A binder at this site has to satisfy several kinds of chemistry at once. The target, a lipocalin-like domain-containing protein from Bacteroidota, presents β-strands where aromatic and aliphatic side chains lie among charged and polar ones. Covering the greasy surface displaces water, so any polar group buried along with it needs a new partner. All structures and effects on binding described here are computational judgments of modelled interfaces, not measurements.

Target sequence: MIRQIQFILLSISFFAITSCADSGPYEDENLDPDLIGEWQEQTTDDRREVITFDSEGRSAFFYLNVVTGVIEGQYQPMEWYTINNYLHQISQSAGVFVSEYDVTDSILTLDSGTPIAFIKQ

Starting 66-residue minibinder: LKINKNRDNEFTAEGYRIKLTKEPDEDAWEVEIFSPDGDALQEFSVEDNFDDDDLEMILEFAIKRL

Predicted structure:
């Protein structure tokens, strides 16, 4: 009686743990620390794209006039996470943007068809 | 950044005055920043998808560059 109950409880726990485990491929959402910070489009133009990432999964996109220091256009709050080398940014108004990214020596390259380079500020 | 609320959608931070106006027919807010003397210094739009922490980050970014 007691031995059978203990065996059944152990088996149930093992099955519950195994059943809750991933039984197929999946990828975890991360906040790649290499992305955290402020990134400015690598261009000679005065009006530049800026992307920010924080450690809480908060992102933003806006234009900055680097001569005047003024935010131009619309400041767009977003959420972000990475899966492997893919950046996901979520905008409530525009949906999800997925880019392949690379961070090397304070240069961020985002590619969703045409690569764009940003310099870390 | 210490933000003080003066009234609905009007704030003070670092001696600057900030006024938020809901844009008609848009999911966005106009942000206006004024000098202590009342001169308009900066104006930009923000998508209506921000919380108080976003607002603090926005104003800190903008005021730091004034």

At the start, binder strand 5 pairs with the backbone of target Y75 through S45 and E47. Binder helix 1 lays F61 against target E38, F62, L64 and I71, and an acidic cluster at the start of the helix faces target R58. Mutations always refer to the binder. Each variant is built on and compared with the reference, the best design so far.

## Variant 1: W29F/E47D/N49H/D53G

E47 on strand 5 contacts target Q74 and hydrogen-bonds to Y75 and S93. Loop residue N49 touches target Q92, helix residue D53 forms a salt bridge with target R58, and W29 on strand 4 has no lasting contact. The variant's predicted affinity for the target increases, and it becomes the reference.

D47 keeps the hydrogen bonds and trades target Q74 for Q76, H49 stays on Q92, and G53 gives up the salt bridge. F29 remains off the interface. Binder V46, F50 and D54 now reach target P77, so closer seating may explain the gain, though no single mutation can be credited.

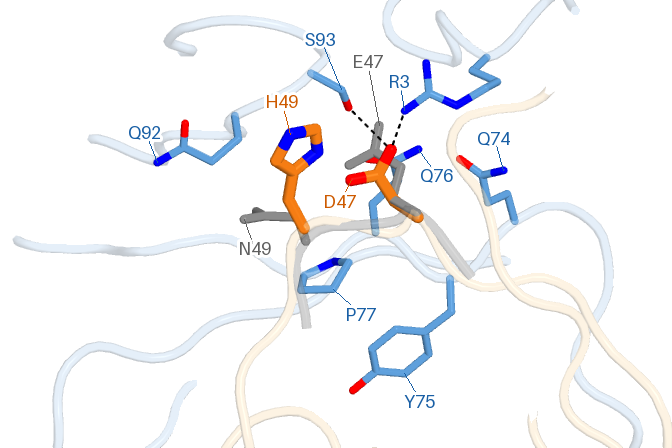
E47D and N49H near target Q74, Y75, Q76, Q92 and S93, with old side chains gray, new ones orange and target residues blue. Dashes in these pictures mark polar contacts in a single prediction; some don't hold up in repeat predictions, and the text doesn't count them.

## Variant 2: D47P/F50L

D47 pairs with the backbone of target Y75 and also contacts Q76 and S93, while loop residue F50 rests on target P77. With both changed, predicted binding goes down sharply, and the reference stands.

The model cannot place this binder reliably, so its contacts are unknown. Proline lacks an amide hydrogen and restricts the backbone, making disrupted strand pairing a likely cause, although F50L may contribute.

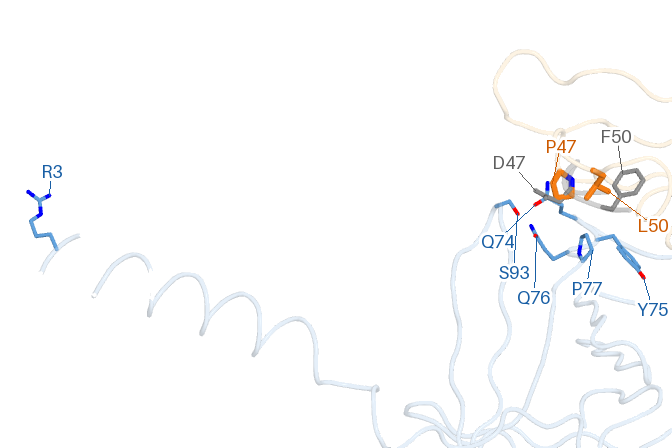
D47P and F50L with target Y75, Q76, P77 and S93.

## Variant 3: D47E

This restores the longer acid at the position that bonds to target Y75 and S93 and touches Q76. Against the target, D47E makes for an essentially unchanged binder in the prediction and is not adopted.

E47 retains both bonds and leans on target Q74 instead of Q76. Either acid apparently serves, suggesting that E47D was not the main source of the gain in variant 1.

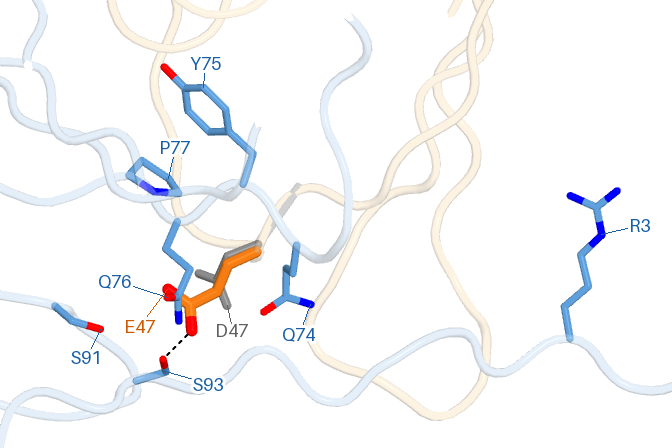
D47E beside target Q74, Y75, Q76 and S93.

## Variant 4: E26I/D54E

D54 on the helix forms a salt bridge with target R58 and touches P77. Loop residue E26 has no regular partner on the target. Predicted affinity after these mutations is greatly reduced, and both are dropped.

E54 still touches target R58 but loses the salt bridge and the P77 contact. The extra methylene may carry the carboxylate out of position, so keeping the charge need not keep the interaction. I26 stays off the target, but an indirect effect cannot be excluded.

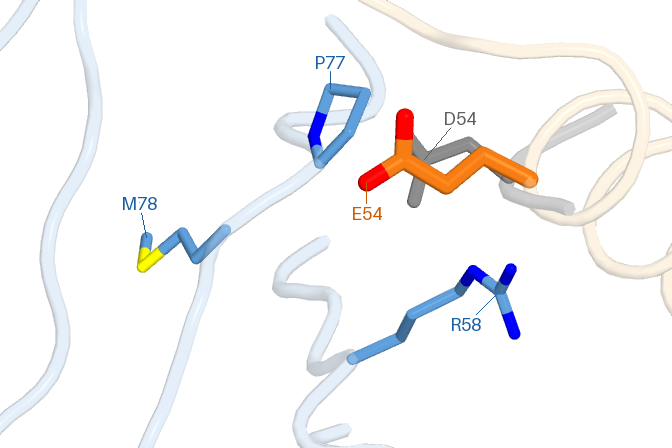
D54E with target R58, P77 and M78.

## Variant 5: D27E/F44W

F44 on strand 5 lies against target I71, while loop residue D27 makes no consistent contact. With the pair in place, modelled binding falls, and the reference is kept.

The binder shifts on the target. W44 leaves target I71 and only grazes A94, E27 finds no partner, and binder S45 and D47 lose their contacts with target Q74 and Q76, respectively. The indole may be too bulky for the space phenylalanine fills, though it is not tested alone.

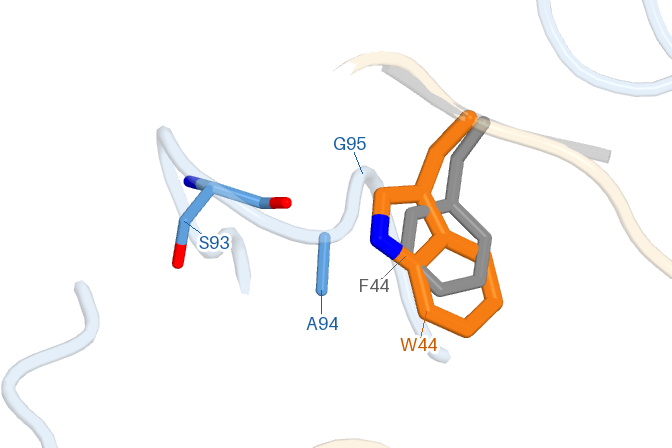
F44W near target S93, A94 and G95, with the old binder laid onto the new pose.

## Variant 6: S45V

S45 on strand 5 touches and hydrogen-bonds to target Q74, and pairs with the Y75 backbone. Checked in silico, S45V looks like a downgrade and is set aside.

V45 keeps the pairing and the Q74 contact and adds a backbone bond to target G73, while binder F44 reaches Y75. However, the hydrogen bond to Q74 disappears, as does binder D47's contact with Q76. Losing the hydroxyl or branching so near the backbone may cost more in this setting than the new contacts return.

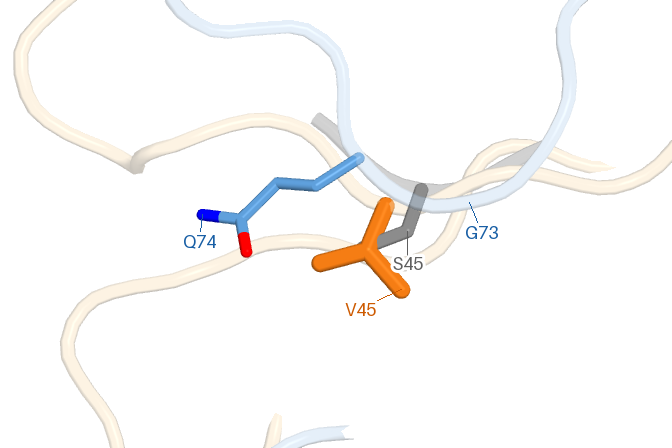
S45V next to target G73 and Q74.

## Variant 7: E26Q/Q42M

Q42 on strand 5 brushes target G69, V70 and I71, and E26 sits off the interface. The variant's computed affinity decreases, so neither mutation is kept.

Neither M42 nor Q26 holds a contact with the target, so the greasier methionine gains nothing from the nearby aliphatic residues. Such small contact changes do not clearly explain the loss.

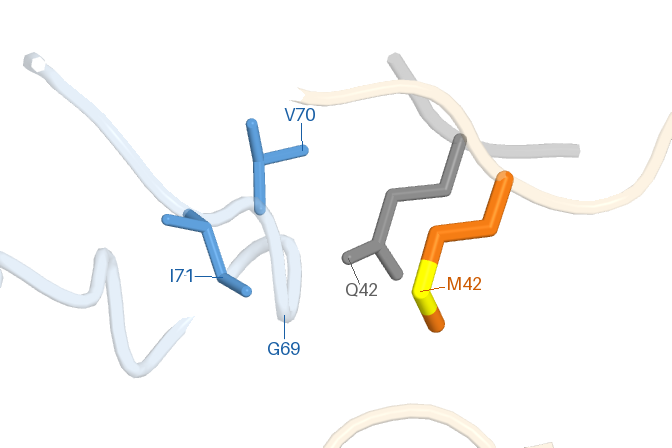
Q42M near target G69, V70 and I71.

## Variant 8: R7A/V46I/E60D

V46 on strand 5 sits against target Y75 and P77. R7 on strand 1 and E60 on the helix have no persistent contacts. Predicted binding goes up with this set, which becomes the reference.

I46 keeps both partners, and A7 and D60 stay off the target. Binder I58 gains target I71, while binder F50 loses P77. Isoleucine may fill the space by the two rings better while retaining a strand-friendly branched shape, but the other mutations could share the credit.

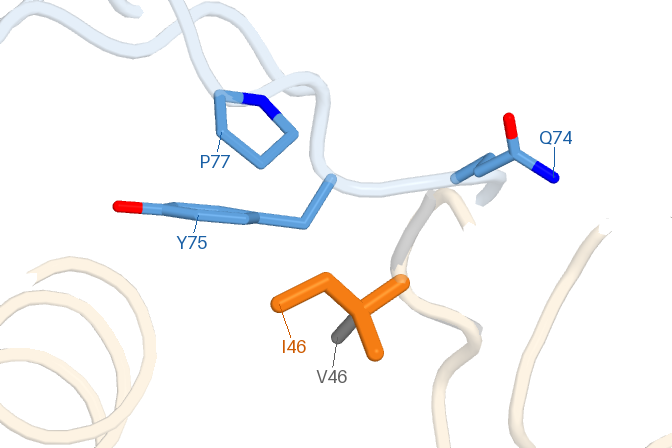
V46I with target Q74, Y75 and P77.

## Variant 9: D27Q

This removes the charge from a loop residue with no stable target contact. D27Q makes for a binder of about the same predicted strength and is not carried forward.

Q27 skims target Q74, and binder E23 gains a salt bridge with target R3. These peripheral contacts seem to add little, perhaps because water competes well for them.

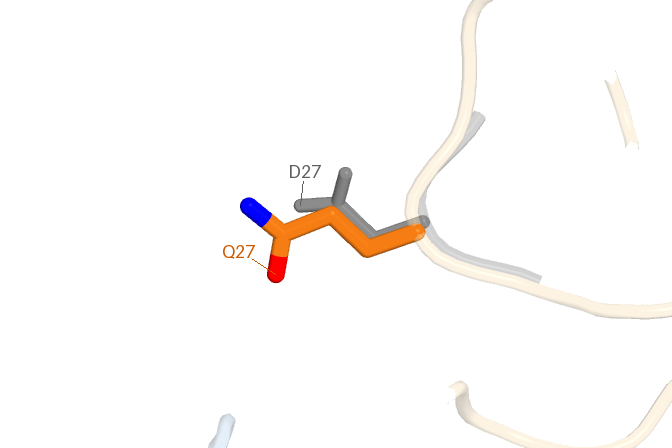
D27Q, with no target residue close enough to be drawn.

## Variant 10: I58A

Binder I58 on the helix presses against target I71 and Y75. Predicted affinity after I58A is greatly improved, and this variant becomes the reference.

A58 gives up I71 but still touches Y75 and now hydrogen-bonds to it through its own backbone. Binder F44 also gains Y75. The likely explanation is that isoleucine crowds the tyrosine, whereas alanine lets it settle between helix and strand. As the only mutation, I58A accounts for the gain.

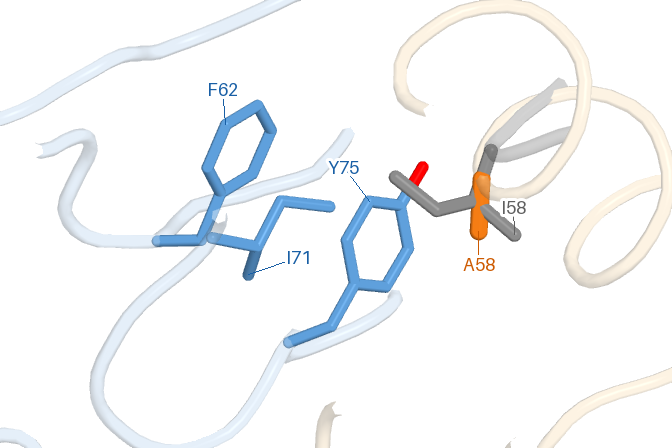
I58A with target F62, I71 and Y75.

## Variant 11: F29W/D47E/H49N/G53D

These mutations undo variant 1 in the current reference. D47 contacts target Q74, Y75, Q76 and S93, H49 touches Q92, G53 is only marginally in contact with R58, and F29 is off the interface. With the original residues back, predicted binding falls, and the reference stays.

E47 and N49 keep the same partners, W29 has none, and D53 regains its salt bridge with target R58. The contacts do not explain the decline, but they show that an added salt bridge is no guarantee of a better prediction.

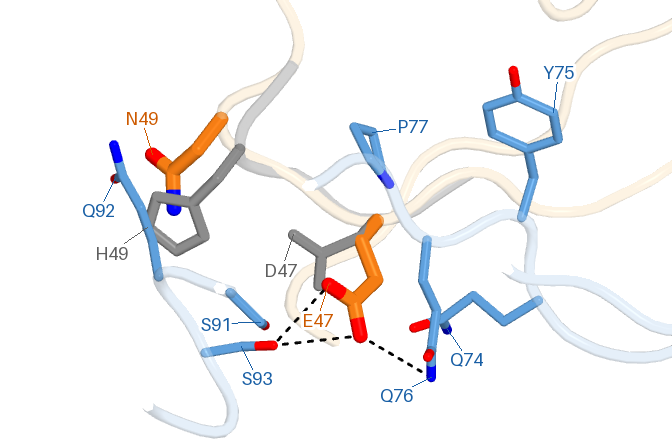
D47E and H49N with target Q74, Y75, Q76, Q92 and S93.

## Variant 12: S45L

In this reference, S45 touches target Q74, without the earlier hydrogen bond, and pairs with the Y75 backbone. In silico, S45L looks like a wash and is not adopted.

L45 preserves both interactions, and binder D27 and D47 gain hydrogen bonds to target Q74. Leucine may fare better than valine because it branches farther from the backbone, or because serine no longer has a bond to Q74 to lose.

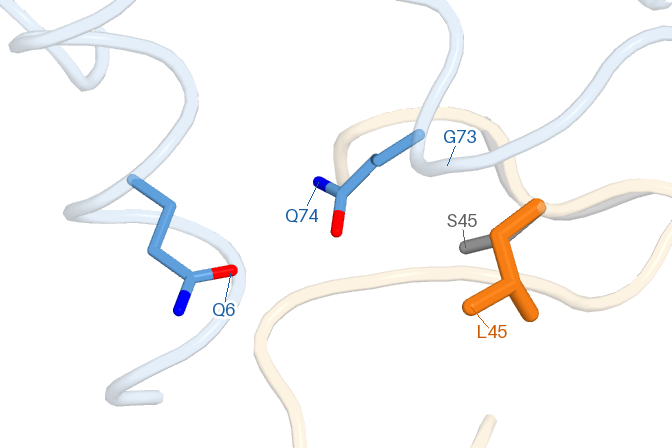
S45L near target Q6, G73 and Q74.

## Variant 13: E30L/Q42T

Q42 now rests on target V70, while E30 on strand 4 has no regular contact. The variant's predicted affinity increases, making it the reference.

T42 touches V70 only lightly, L30 stays off the target, and binder M57 gains target T52. Both new residues suit β-strands and might steady the binder's sheet, but the contacts offer little explanation and neither mutation is isolated.

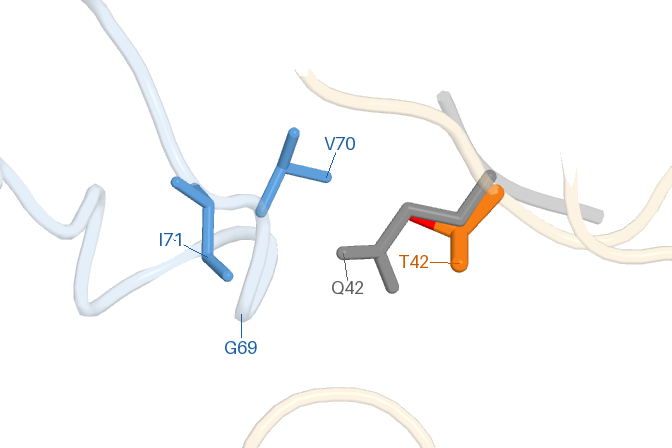
Q42T beside target G69, V70 and I71.

## Variant 14: I46L/H49S/D51M/D54Y

I46 lies against target Y75 and P77, and H49 against Q92. Loop residue D51 and helix residue D54 form salt bridges with target R58, and D54 also touches P77. Modelled binding goes down steeply, and the set is discarded.

Both salt bridges vanish. M51 has no partner, although Y54 contacts target R58, P77 and M78 and bonds to the M78 backbone. L46 loses P77, and S49 only grazes Q92 and S93. Binder D47 gains target P77, M57 trades T52 and S59 for Y75, and A58 loses its bond to Y75. Stripping the arginine of its acidic partners is a plausible cause, consistent with variant 4, but the effects cannot be separated.

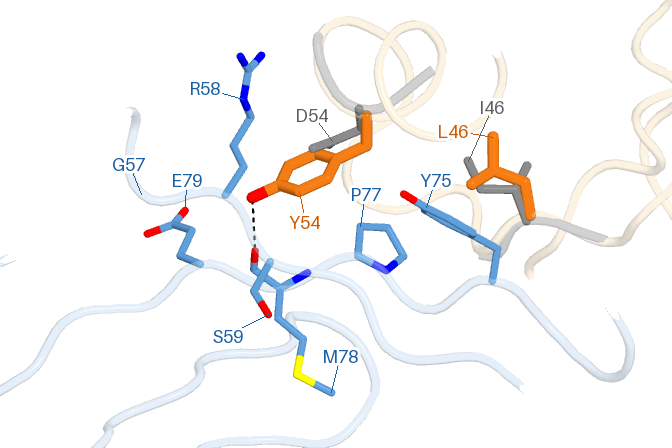
D54Y and I46L with target R58, Y75, P77 and M78, the old binder laid onto the new pose.

## Variant 15: S45L

Leucine again replaces S45, which still contacts target Q74 and the Y75 backbone in the updated reference. It makes for an unchanged binder by prediction and is not kept.

L45 holds the same contacts, and binder A28 reaches target Q74. The backbone pairing probably does most of the work at this position.

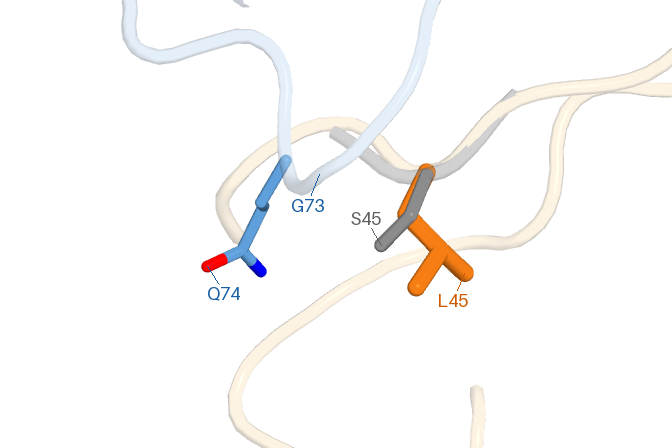
S45L next to target G73 and Q74.

## Variant 16: D27Q/S45L/R65N

D27 lightly touches target Q74, S45 contacts Q74 and pairs with Y75, and R65 at the helix end forms a salt bridge with target E38. Predicted affinity after these mutations is about unchanged, so the reference remains.

Q27 still skims Q74, L45 adds target I5, and binder E26 and A28 gain contacts with Q74. N65 loses the salt bridge and just brushes target G69. That bridge may be dispensable, or the new contacts may offset its loss.

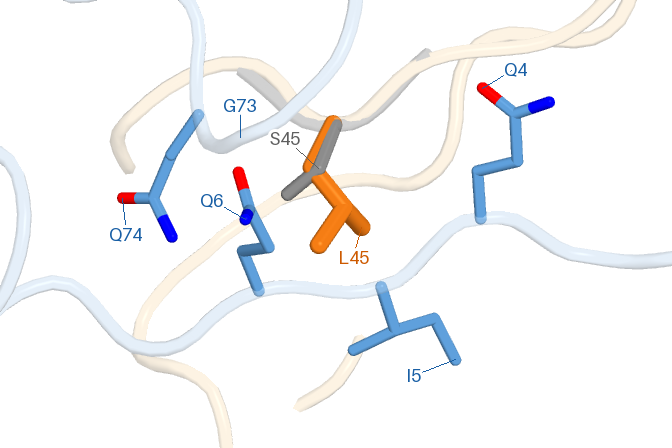
S45L near target I5, Q6, G73 and Q74, with the old binder laid onto the new pose.

## The resulting design

The best design overall is variant 13, carrying R7A/W29F/E30L/Q42T/V46I/E47D/N49H/D53G/I58A/E60D. It is predicted to bind far better than the start, with a confidently modelled interface.

Final sequence: LKINKNADNEFTAEGYRIKLTKEPDEDAFLVEIFSPDGDALTEFSIDDHFDDGDLEMALDFAIKRL

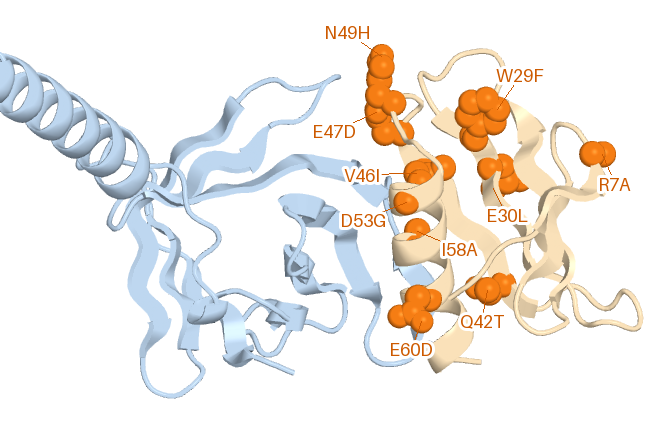
The final complex, with the target pale blue, the binder pale orange and side chains that differ from the start as orange spheres.

## What the target wants

The predictions favor a binder organized around target Y75. Binder positions 45 and 47 pair with its backbone, while F44, I46 and a small residue at 58 surround it. Alanine at 58 gives the clearest single gain. Position 47 accepts aspartate or glutamate, both reaching target S93, and position 45 accepts serine or leucine.

On the helix side, the favored designs keep the short acids D51 and D54 facing target R58, with no need for another at 53. M57 covers target T52, R58 and S59, and F61 covers the patch around V50, F62, L64 and I71, though neither is tested by mutation. The contacts of binder H49 with target Q92 and of R65 with E38 complete the rim, where added contacts often leave the prediction unchanged.

The predictions argue against isoleucine's bulk at 58 and valine at 45. With less certainty, because these changes come with others, they also disfavor proline at 47, tryptophan at 44, methionine at 42, and replacements at 54 that break the salt bridge to target R58.